# Antibody Fv substitutions against a TusA family sulfurtransferase

The target is a sulfurtransferase TusA family protein from Alphaproteobacteria.

Target sequence: MDLRGLKCPLPALRTRKALAHRTPGATLIVLADDPLARLDIAHLCREGGHALDAVEPLDAGGWRFRIRTRGG

Starting design, numbered sequentially along each chain: VH: EVQLQQSGPDLVKPGASVKISCKTSGYTFTDYSMHWVKQSHGKSLEWIGGIDPKLGLASYNQKFKDKATMTVDKSSSTGYMELRSLTSEDSAVYYCTRYTFGKGGRIRFDYWGQGTLVTVSS VL: DIQMTQTTSSLSASLGDRVTITCSASQGIELFLNWYQQKPDGTVKLLIYYASRLQSGVPSRFSGSGSGTDYSLTISNLEPEDIATYYCQQMGSSPFTFGGGTKLEIK

All structures and binding effects described here are computed predictions, not measurements.

## Leucine in place of heavy-chain Ser33

Ser33, in CDR-H1, only grazes target Leu36 and Leu39. Relative to the starting design, the leucine variant is predicted to bind worse.

Leucine does settle against target Leu39, but the antibody shifts. Heavy-chain Asp52 trades that residue for a salt bridge with target Arg46, and heavy-chain Asp31 and Tyr32 lose target His43. In this background, the rearrangement seems to cost more than the added contact earns, and serine stays.

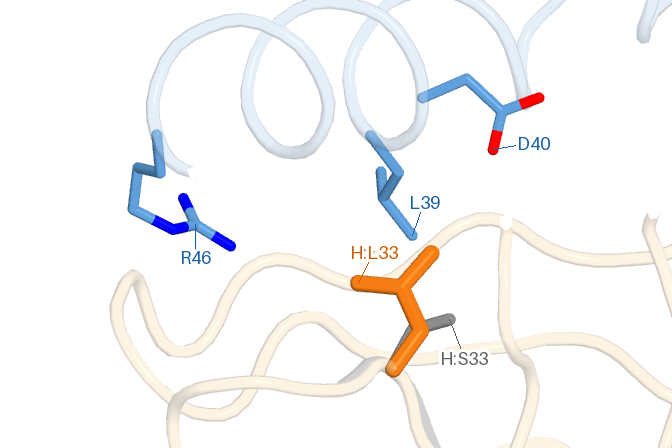
Leucine (orange) replaces heavy-chain Ser33 (gray, from the old binder laid onto the new pose) near target Leu39, Asp40 and Arg46 (blue). Dashes in these pictures mark polar contacts in a single prediction; the description keeps to bonds found in a majority of the models.

## Tyrosine in place of heavy-chain Leu55

Leu55, in CDR-H2, rests against target Arg38. In the tyrosine variant, the predicted hold on the target is stronger.

Tyrosine keeps that contact, and heavy-chain Leu57 gains one with target Pro35. An aromatic face suits arginine's flat, charged end, which may contribute. This becomes the working design.

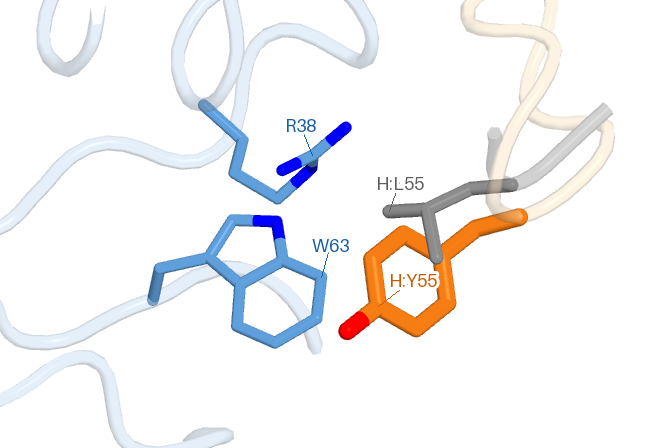
Tyrosine replaces heavy-chain Leu55 near target Arg38 and Trp63.

## Tyrosine in place of heavy-chain Thr100

Thr100, in CDR-H3, has no consistent contact with the target. With tyrosine applied, predicted binding is maintained at about the same level.

The ring only brushes target Glu47, apparently too lightly to matter. The working design keeps threonine.

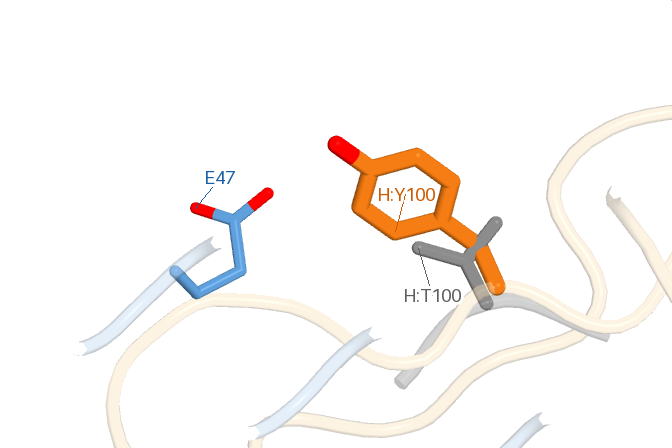
Tyrosine replaces heavy-chain Thr100 near target Glu47.

## Tyrosine in place of heavy-chain Thr100, valine in place of heavy-chain Ile107, alanine in place of light-chain Met91

Thr100 stays clear of the target, Ile107 lies against target Pro9, and Met91 grazes that proline. Compared with the working design, this variant is expected to bind worse.

Valine and alanine keep similar contacts, and tyrosine makes no steady one. Light-chain Ser93 gains target Leu10, but heavy-chain Tyr32 loses target His43 and heavy-chain Phe101 loses target Leu13. Since tyrosine alone was neutral, the smaller side chains may be undersupporting the loops. The variant is dropped.

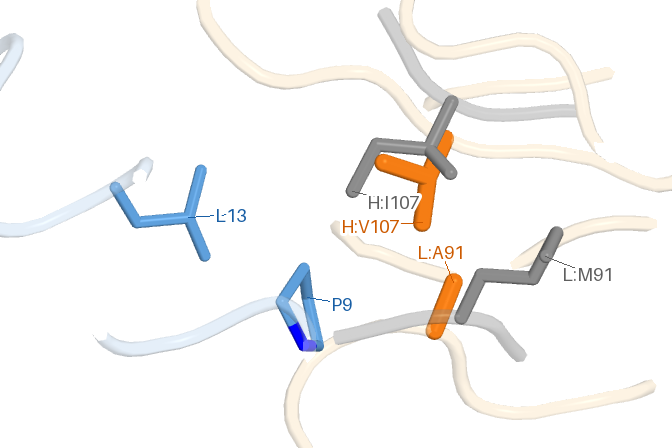
Valine replaces heavy-chain Ile107 and alanine replaces light-chain Met91 near target Pro9 and Leu13.

## Isoleucine in place of heavy-chain Ser59, glutamate in place of light-chain Phe32

Ser59 sits against target Pro35 and Leu36, while Phe32 covers target Leu13. This variant's modelled hold is far weaker.

Isoleucine additionally reaches target Cys8, and glutamate leaves Leu13 for a salt bridge with target Arg16. Uncovering a hydrophobic residue or crowding position 59 could be responsible. Neither substitution is kept.

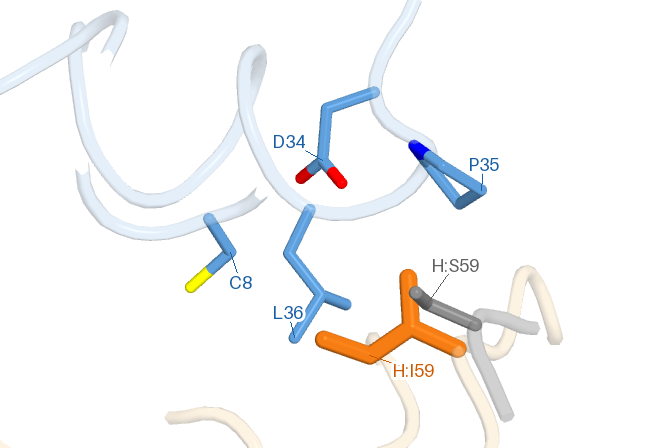
Isoleucine replaces heavy-chain Ser59 near target Cys8, Asp34, Pro35 and Leu36.

## Histidine in place of heavy-chain Gly102

Gly102, in CDR-H3, skims target Glu47. With histidine applied, computed binding is reduced.

Histidine also only skims Glu47, and heavy-chain Lys103 gains target Gly48. These contacts don't explain the loss; perhaps the loop needs glycine's backbone freedom. Glycine stays.

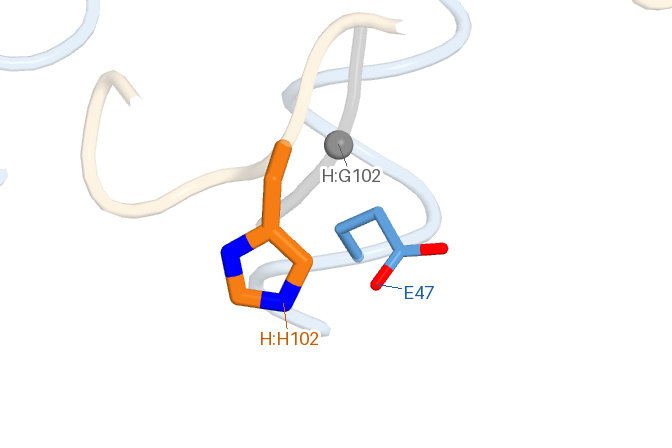
Histidine replaces heavy-chain Gly102 near target Glu47.

## Phenylalanine in place of heavy-chain Ser59, lysine in place of heavy-chain Phe101

Ser59 contacts target Pro35 and Leu36, and Phe101 nestles among target Ala12, Leu13, Asp40, His43 and Leu44. Against the working design, the pair is predicted to bind far worse.

No reliable complex emerges, so new contacts are unknown. Burying lysine in a largely hydrophobic pocket is likely costly, though the ring at 59 may also interfere. Both are discarded.

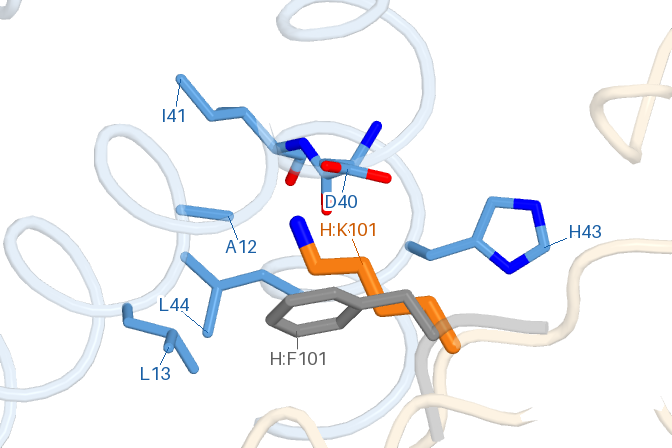
Lysine replaces heavy-chain Phe101 near target Ala12, Leu13, His43 and Leu44, with the variant laid onto the earlier pose.

## Serine in place of heavy-chain Asp31, isoleucine in place of heavy-chain Ala58

Asp31 lightly touches target Leu39 and His43, and Ala58 grazes target Pro35. Here the predicted hold is much weaker.

The antibody shifts, forming backbone hydrogen bonds from Ser31 to target His43 and Arg46, and from Ile58 to target Arg38. Meanwhile, heavy-chain Asp52, Tyr55 and Leu57 lose target Leu39, Arg38 and Pro35, respectively. As with the first variant, Asp52 pairs with Arg46, and the displaced pose appears to be a poor trade. The working design stands.

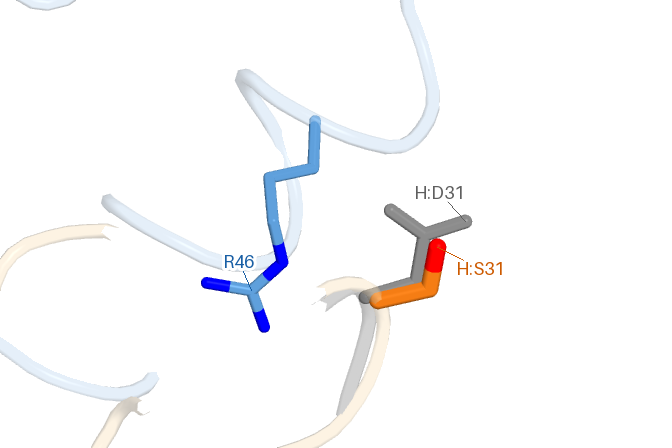
Serine replaces heavy-chain Asp31 near target Arg46, with the old binder laid onto the new pose.

## Arginine in place of heavy-chain Asp31, histidine in place of heavy-chain Tyr99

Asp31 grazes target Leu39 and His43. Tyr99 lies against target Cys8 and Asp40 and hydrogen-bonds to the latter. With both substitutions applied, binding is expected to be greatly reduced.

The variant cannot be placed dependably on the target. Histidine may be too short to reach Asp40, and arginine could repel target Arg46. Neither is carried forward.

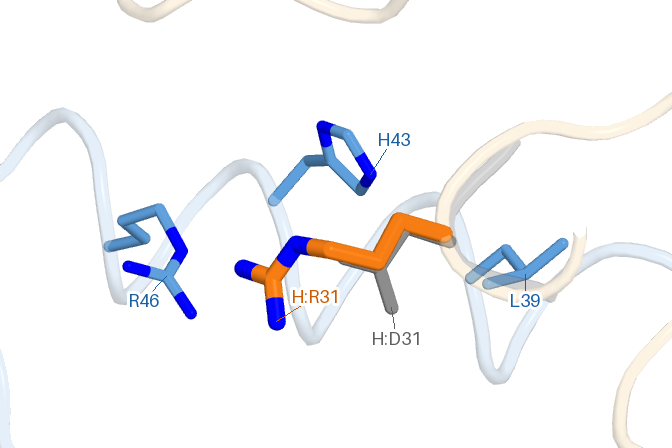
Arginine replaces heavy-chain Asp31 near target Leu39, His43 and Arg46, with the variant laid onto the earlier pose.

## Glutamate in place of Asp31, alanine in place of Ser33, threonine in place of Gly104, all heavy-chain

Each original residue makes only glancing contact: Asp31 with target Leu39 and His43, Ser33 with target Leu36 and Leu39, and Gly104 with target Arg16. Relative to the working design, this combination is predicted to bind far worse.

Glutamate forms a salt bridge with target Arg46, threonine makes a backbone hydrogen bond to Arg16, and alanine grazes Leu39. However, light-chain Ser94 loses its hydrogen bond to the backbone of target Cys8. New polar contacts may repay little, since they compete with water. The variant is set aside.

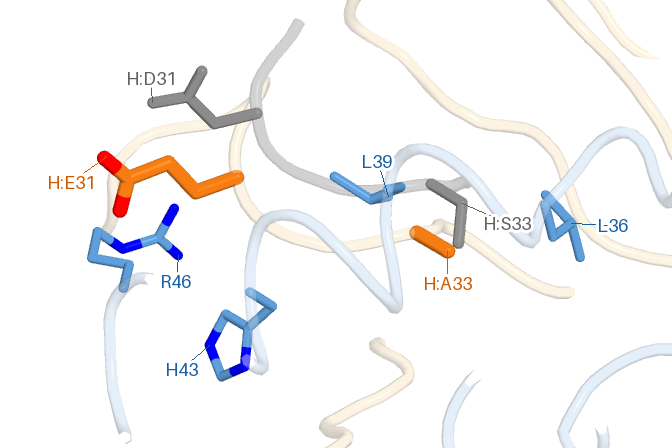
Glutamate and alanine replace heavy-chain Asp31 and Ser33 near target Leu36, Leu39, His43 and Arg46.

## Alanine in place of Ser33, glutamate in place of Lys54, proline in place of Tyr55, all heavy-chain

Ser33 grazes target Leu36 and Leu39, Lys54 has no steady partner, and Tyr55 leans on target Arg38. The variant's computed hold is essentially unchanged.

Alanine behaves like serine, proline only brushes target Arg38 and Trp63, and glutamate moves against Arg38. An acid near that arginine may compensate for the missing ring. The working design stays as it is.

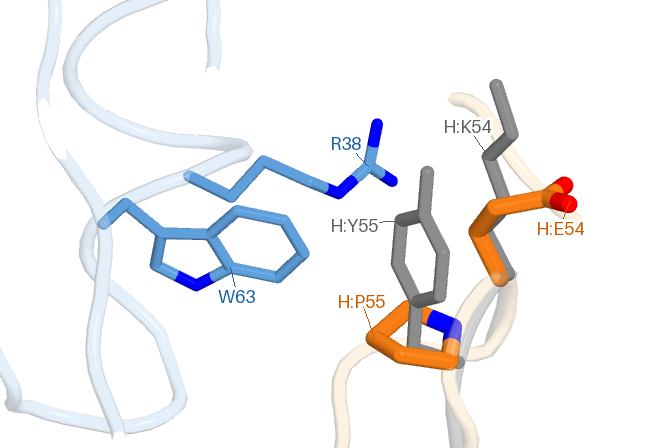
Glutamate and proline replace heavy-chain Lys54 and Tyr55 near target Arg38 and Trp63.

## Methionine in place of heavy-chain Ser59, leucine in place of heavy-chain Gly105, leucine in place of light-chain Phe96

Ser59 contacts target Pro35 and Leu36, Gly105 skims target Leu13 and Arg16, and Phe96 covers target Cys8 and Pro9. With these applied, predicted binding is much reduced.

No trustworthy pose is found, and the variant is dropped. Every enlargement of Ser59 has accompanied a large predicted loss, suggesting limited room, although none was tested alone.

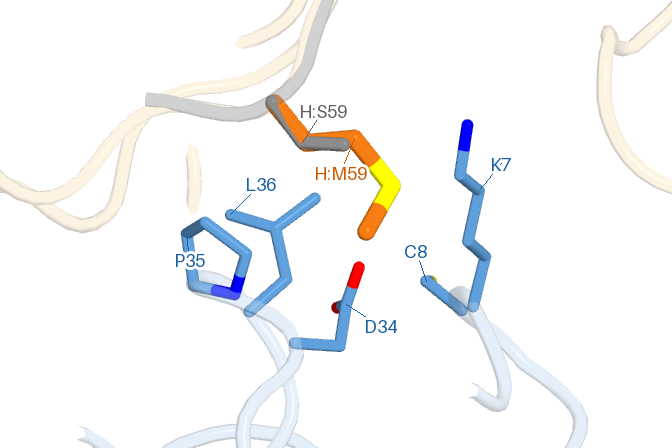
Methionine replaces heavy-chain Ser59 near target Cys8, Pro35 and Leu36, with the variant laid onto the earlier pose.

## Glutamine in place of heavy-chain Gly50, phenylalanine in place of heavy-chain Tyr55

Gly50 just reaches target Leu36, and Tyr55 rests on target Arg38. Compared with the working design, this variant is expected to bind far worse.

Glutamine presses against Leu36, and phenylalanine retains Arg38. Heavy-chain Leu57 and Ser59 lose target Pro35 and Leu36, respectively, and light-chain Phe96 loses target Cys8. Glutamine may wedge the surfaces apart, though the missing hydroxyl could also matter. Neither is kept.

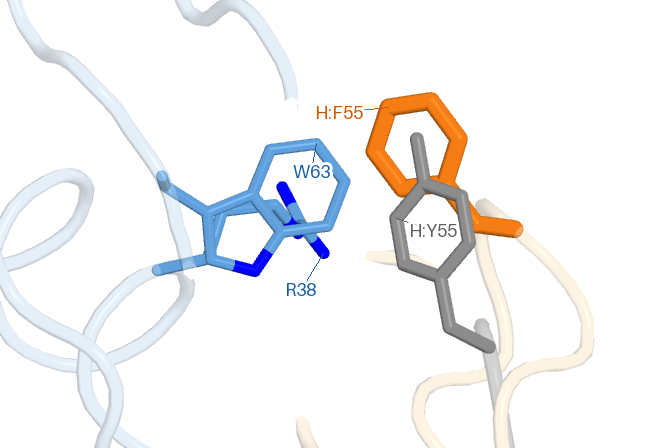
Phenylalanine replaces heavy-chain Tyr55 near target Arg38 and Trp63.

## Tyrosine in place of heavy-chain Thr100, isoleucine in place of light-chain Phe32, asparagine in place of light-chain Ser94

Thr100 lacks a steady contact, Phe32 covers target Leu13, and Ser94 hydrogen-bonds to the backbone of target Cys8. In this variant, the predicted hold is stronger.

Isoleucine keeps Leu13 covered, unlike the earlier glutamate. Asparagine preserves the hydrogen bond and adds contact with target Lys7, while tyrosine brushes target Glu47. Tyrosine alone was neutral, so the light-chain substitutions are the likelier contributors. All three enter the working design.

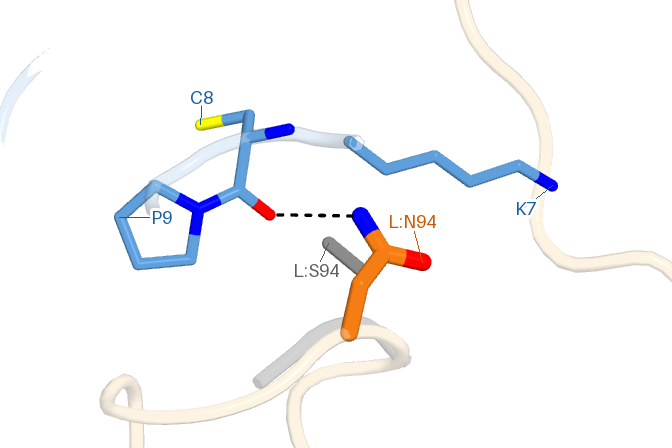
Asparagine replaces light-chain Ser94 near target Lys7, Cys8 and Pro9.

## Phenylalanine in place of Tyr55 and Leu57, threonine in place of Ile107, all heavy-chain

Tyr55 now touches target Arg38 and Trp63, Leu57 meets target Pro35, and Ile107 lies against target Pro9 and Leu13. With these substitutions applied, modelled binding is sharply reduced.

Phe55 keeps Arg38, while Phe57 keeps Pro35 and takes over Trp63. Threonine loses steady contact with the target, and heavy-chain Tyr99 loses its hydrogen bond to target Asp40. A smaller, polar residue at 107 plausibly loosens CDR-H3, though it was not tested alone. The variant is discarded.

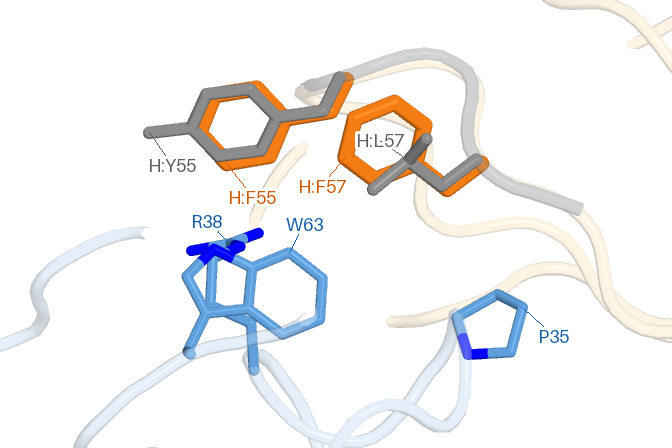
Phenylalanines replace heavy-chain Tyr55 and Leu57 near target Pro35, Arg38 and Trp63.

## Tryptophan in place of heavy-chain Tyr32, leucine in place of heavy-chain Ser33

Tyr32 lies against target His43, and Ser33 grazes target Leu36 and Leu39. Relative to the working design, this pair is predicted to bind better.

Tryptophan holds His43, and leucine fits against both target leucines, although heavy-chain Phe101 loses target Asp40. When tried alone in the starting design, leucine shifted the pose and cost the His43 contacts. The larger neighboring ring, or the substitutions adopted since, may now accommodate it. Both are kept.

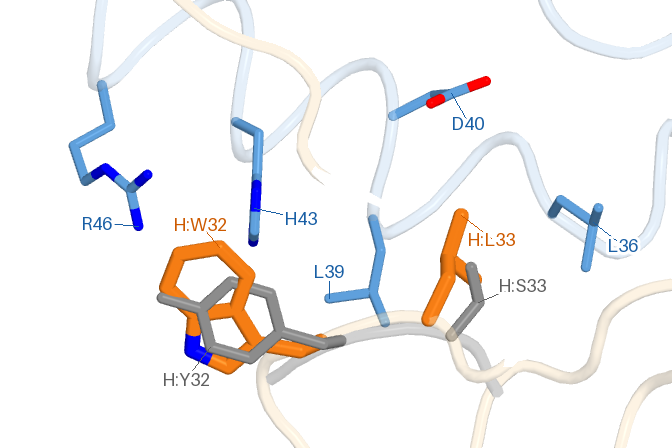
Tryptophan and leucine replace heavy-chain Tyr32 and Ser33 near target Leu36, Leu39 and His43.

## The final design and what the target favors

This last variant is the best overall, with a confidently modelled interface and far better predicted binding than the start. It carries heavy-chain Trp32, Leu33, Tyr55 and Tyr100, plus light-chain Ile32 and Asn94.

Final sequence: VH: EVQLQQSGPDLVKPGASVKISCKTSGYTFTDWLMHWVKQSHGKSLEWIGGIDPKYGLASYNQKFKDKATMTVDKSSSTGYMELRSLTSEDSAVYYCTRYYFGKGGRIRFDYWGQGTLVTVSS VL: DIQMTQTTSSLSASLGDRVTITCSASQGIELILNWYQQKPDGTVKLLIYYASRLQSGVPSRFSGSGSGTDYSLTISNLEPEDIATYYCQQMGSNPFTFGGGTKLEIK

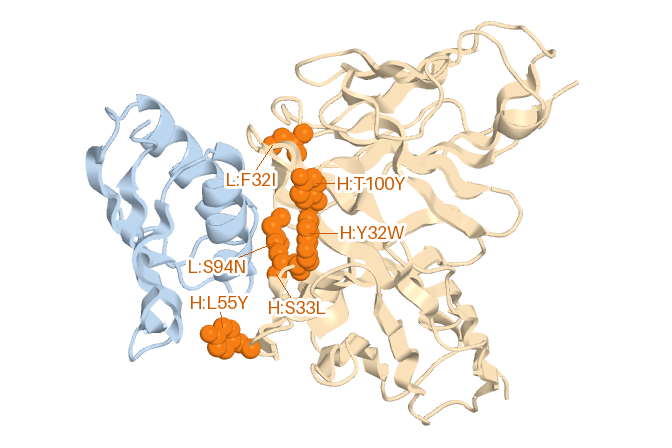
The final complex shows the target in pale blue, the binder in pale orange and the changed side chains as orange spheres.

The predictions favor hydrophobic cover over target Cys8, Pro9, Ala12, Leu13 and Leu44, supplied by heavy-chain Phe101 and Ile107 and light-chain Ile32 and Phe96. They also favor an aromatic at heavy-chain 32 against target His43, leucine beside it on target Leu36 and Leu39 provided the pose holds, and heavy-chain Tyr55 against target Arg38 and Trp63.

The polar contacts that look most worth preserving are the hydrogen bonds from heavy-chain Tyr99 to target Asp40 and from light-chain Asn94 to the target Cys8 backbone. The final model also pairs heavy-chain Asp52 with target Arg38, heavy-chain Tyr100 with target Glu47, and light-chain Glu30 with target Lys17, though the value of those contacts is not established.

Mostly on evidence from combined substitutions, the predictions favor keeping heavy-chain positions 50, 59 and 102 small, keeping heavy-chain Ile107 at full size, and avoiding charge against the hydrophobic patch. They also argue against chasing salt bridges to target Arg16 or Arg46 at the expense of existing contacts.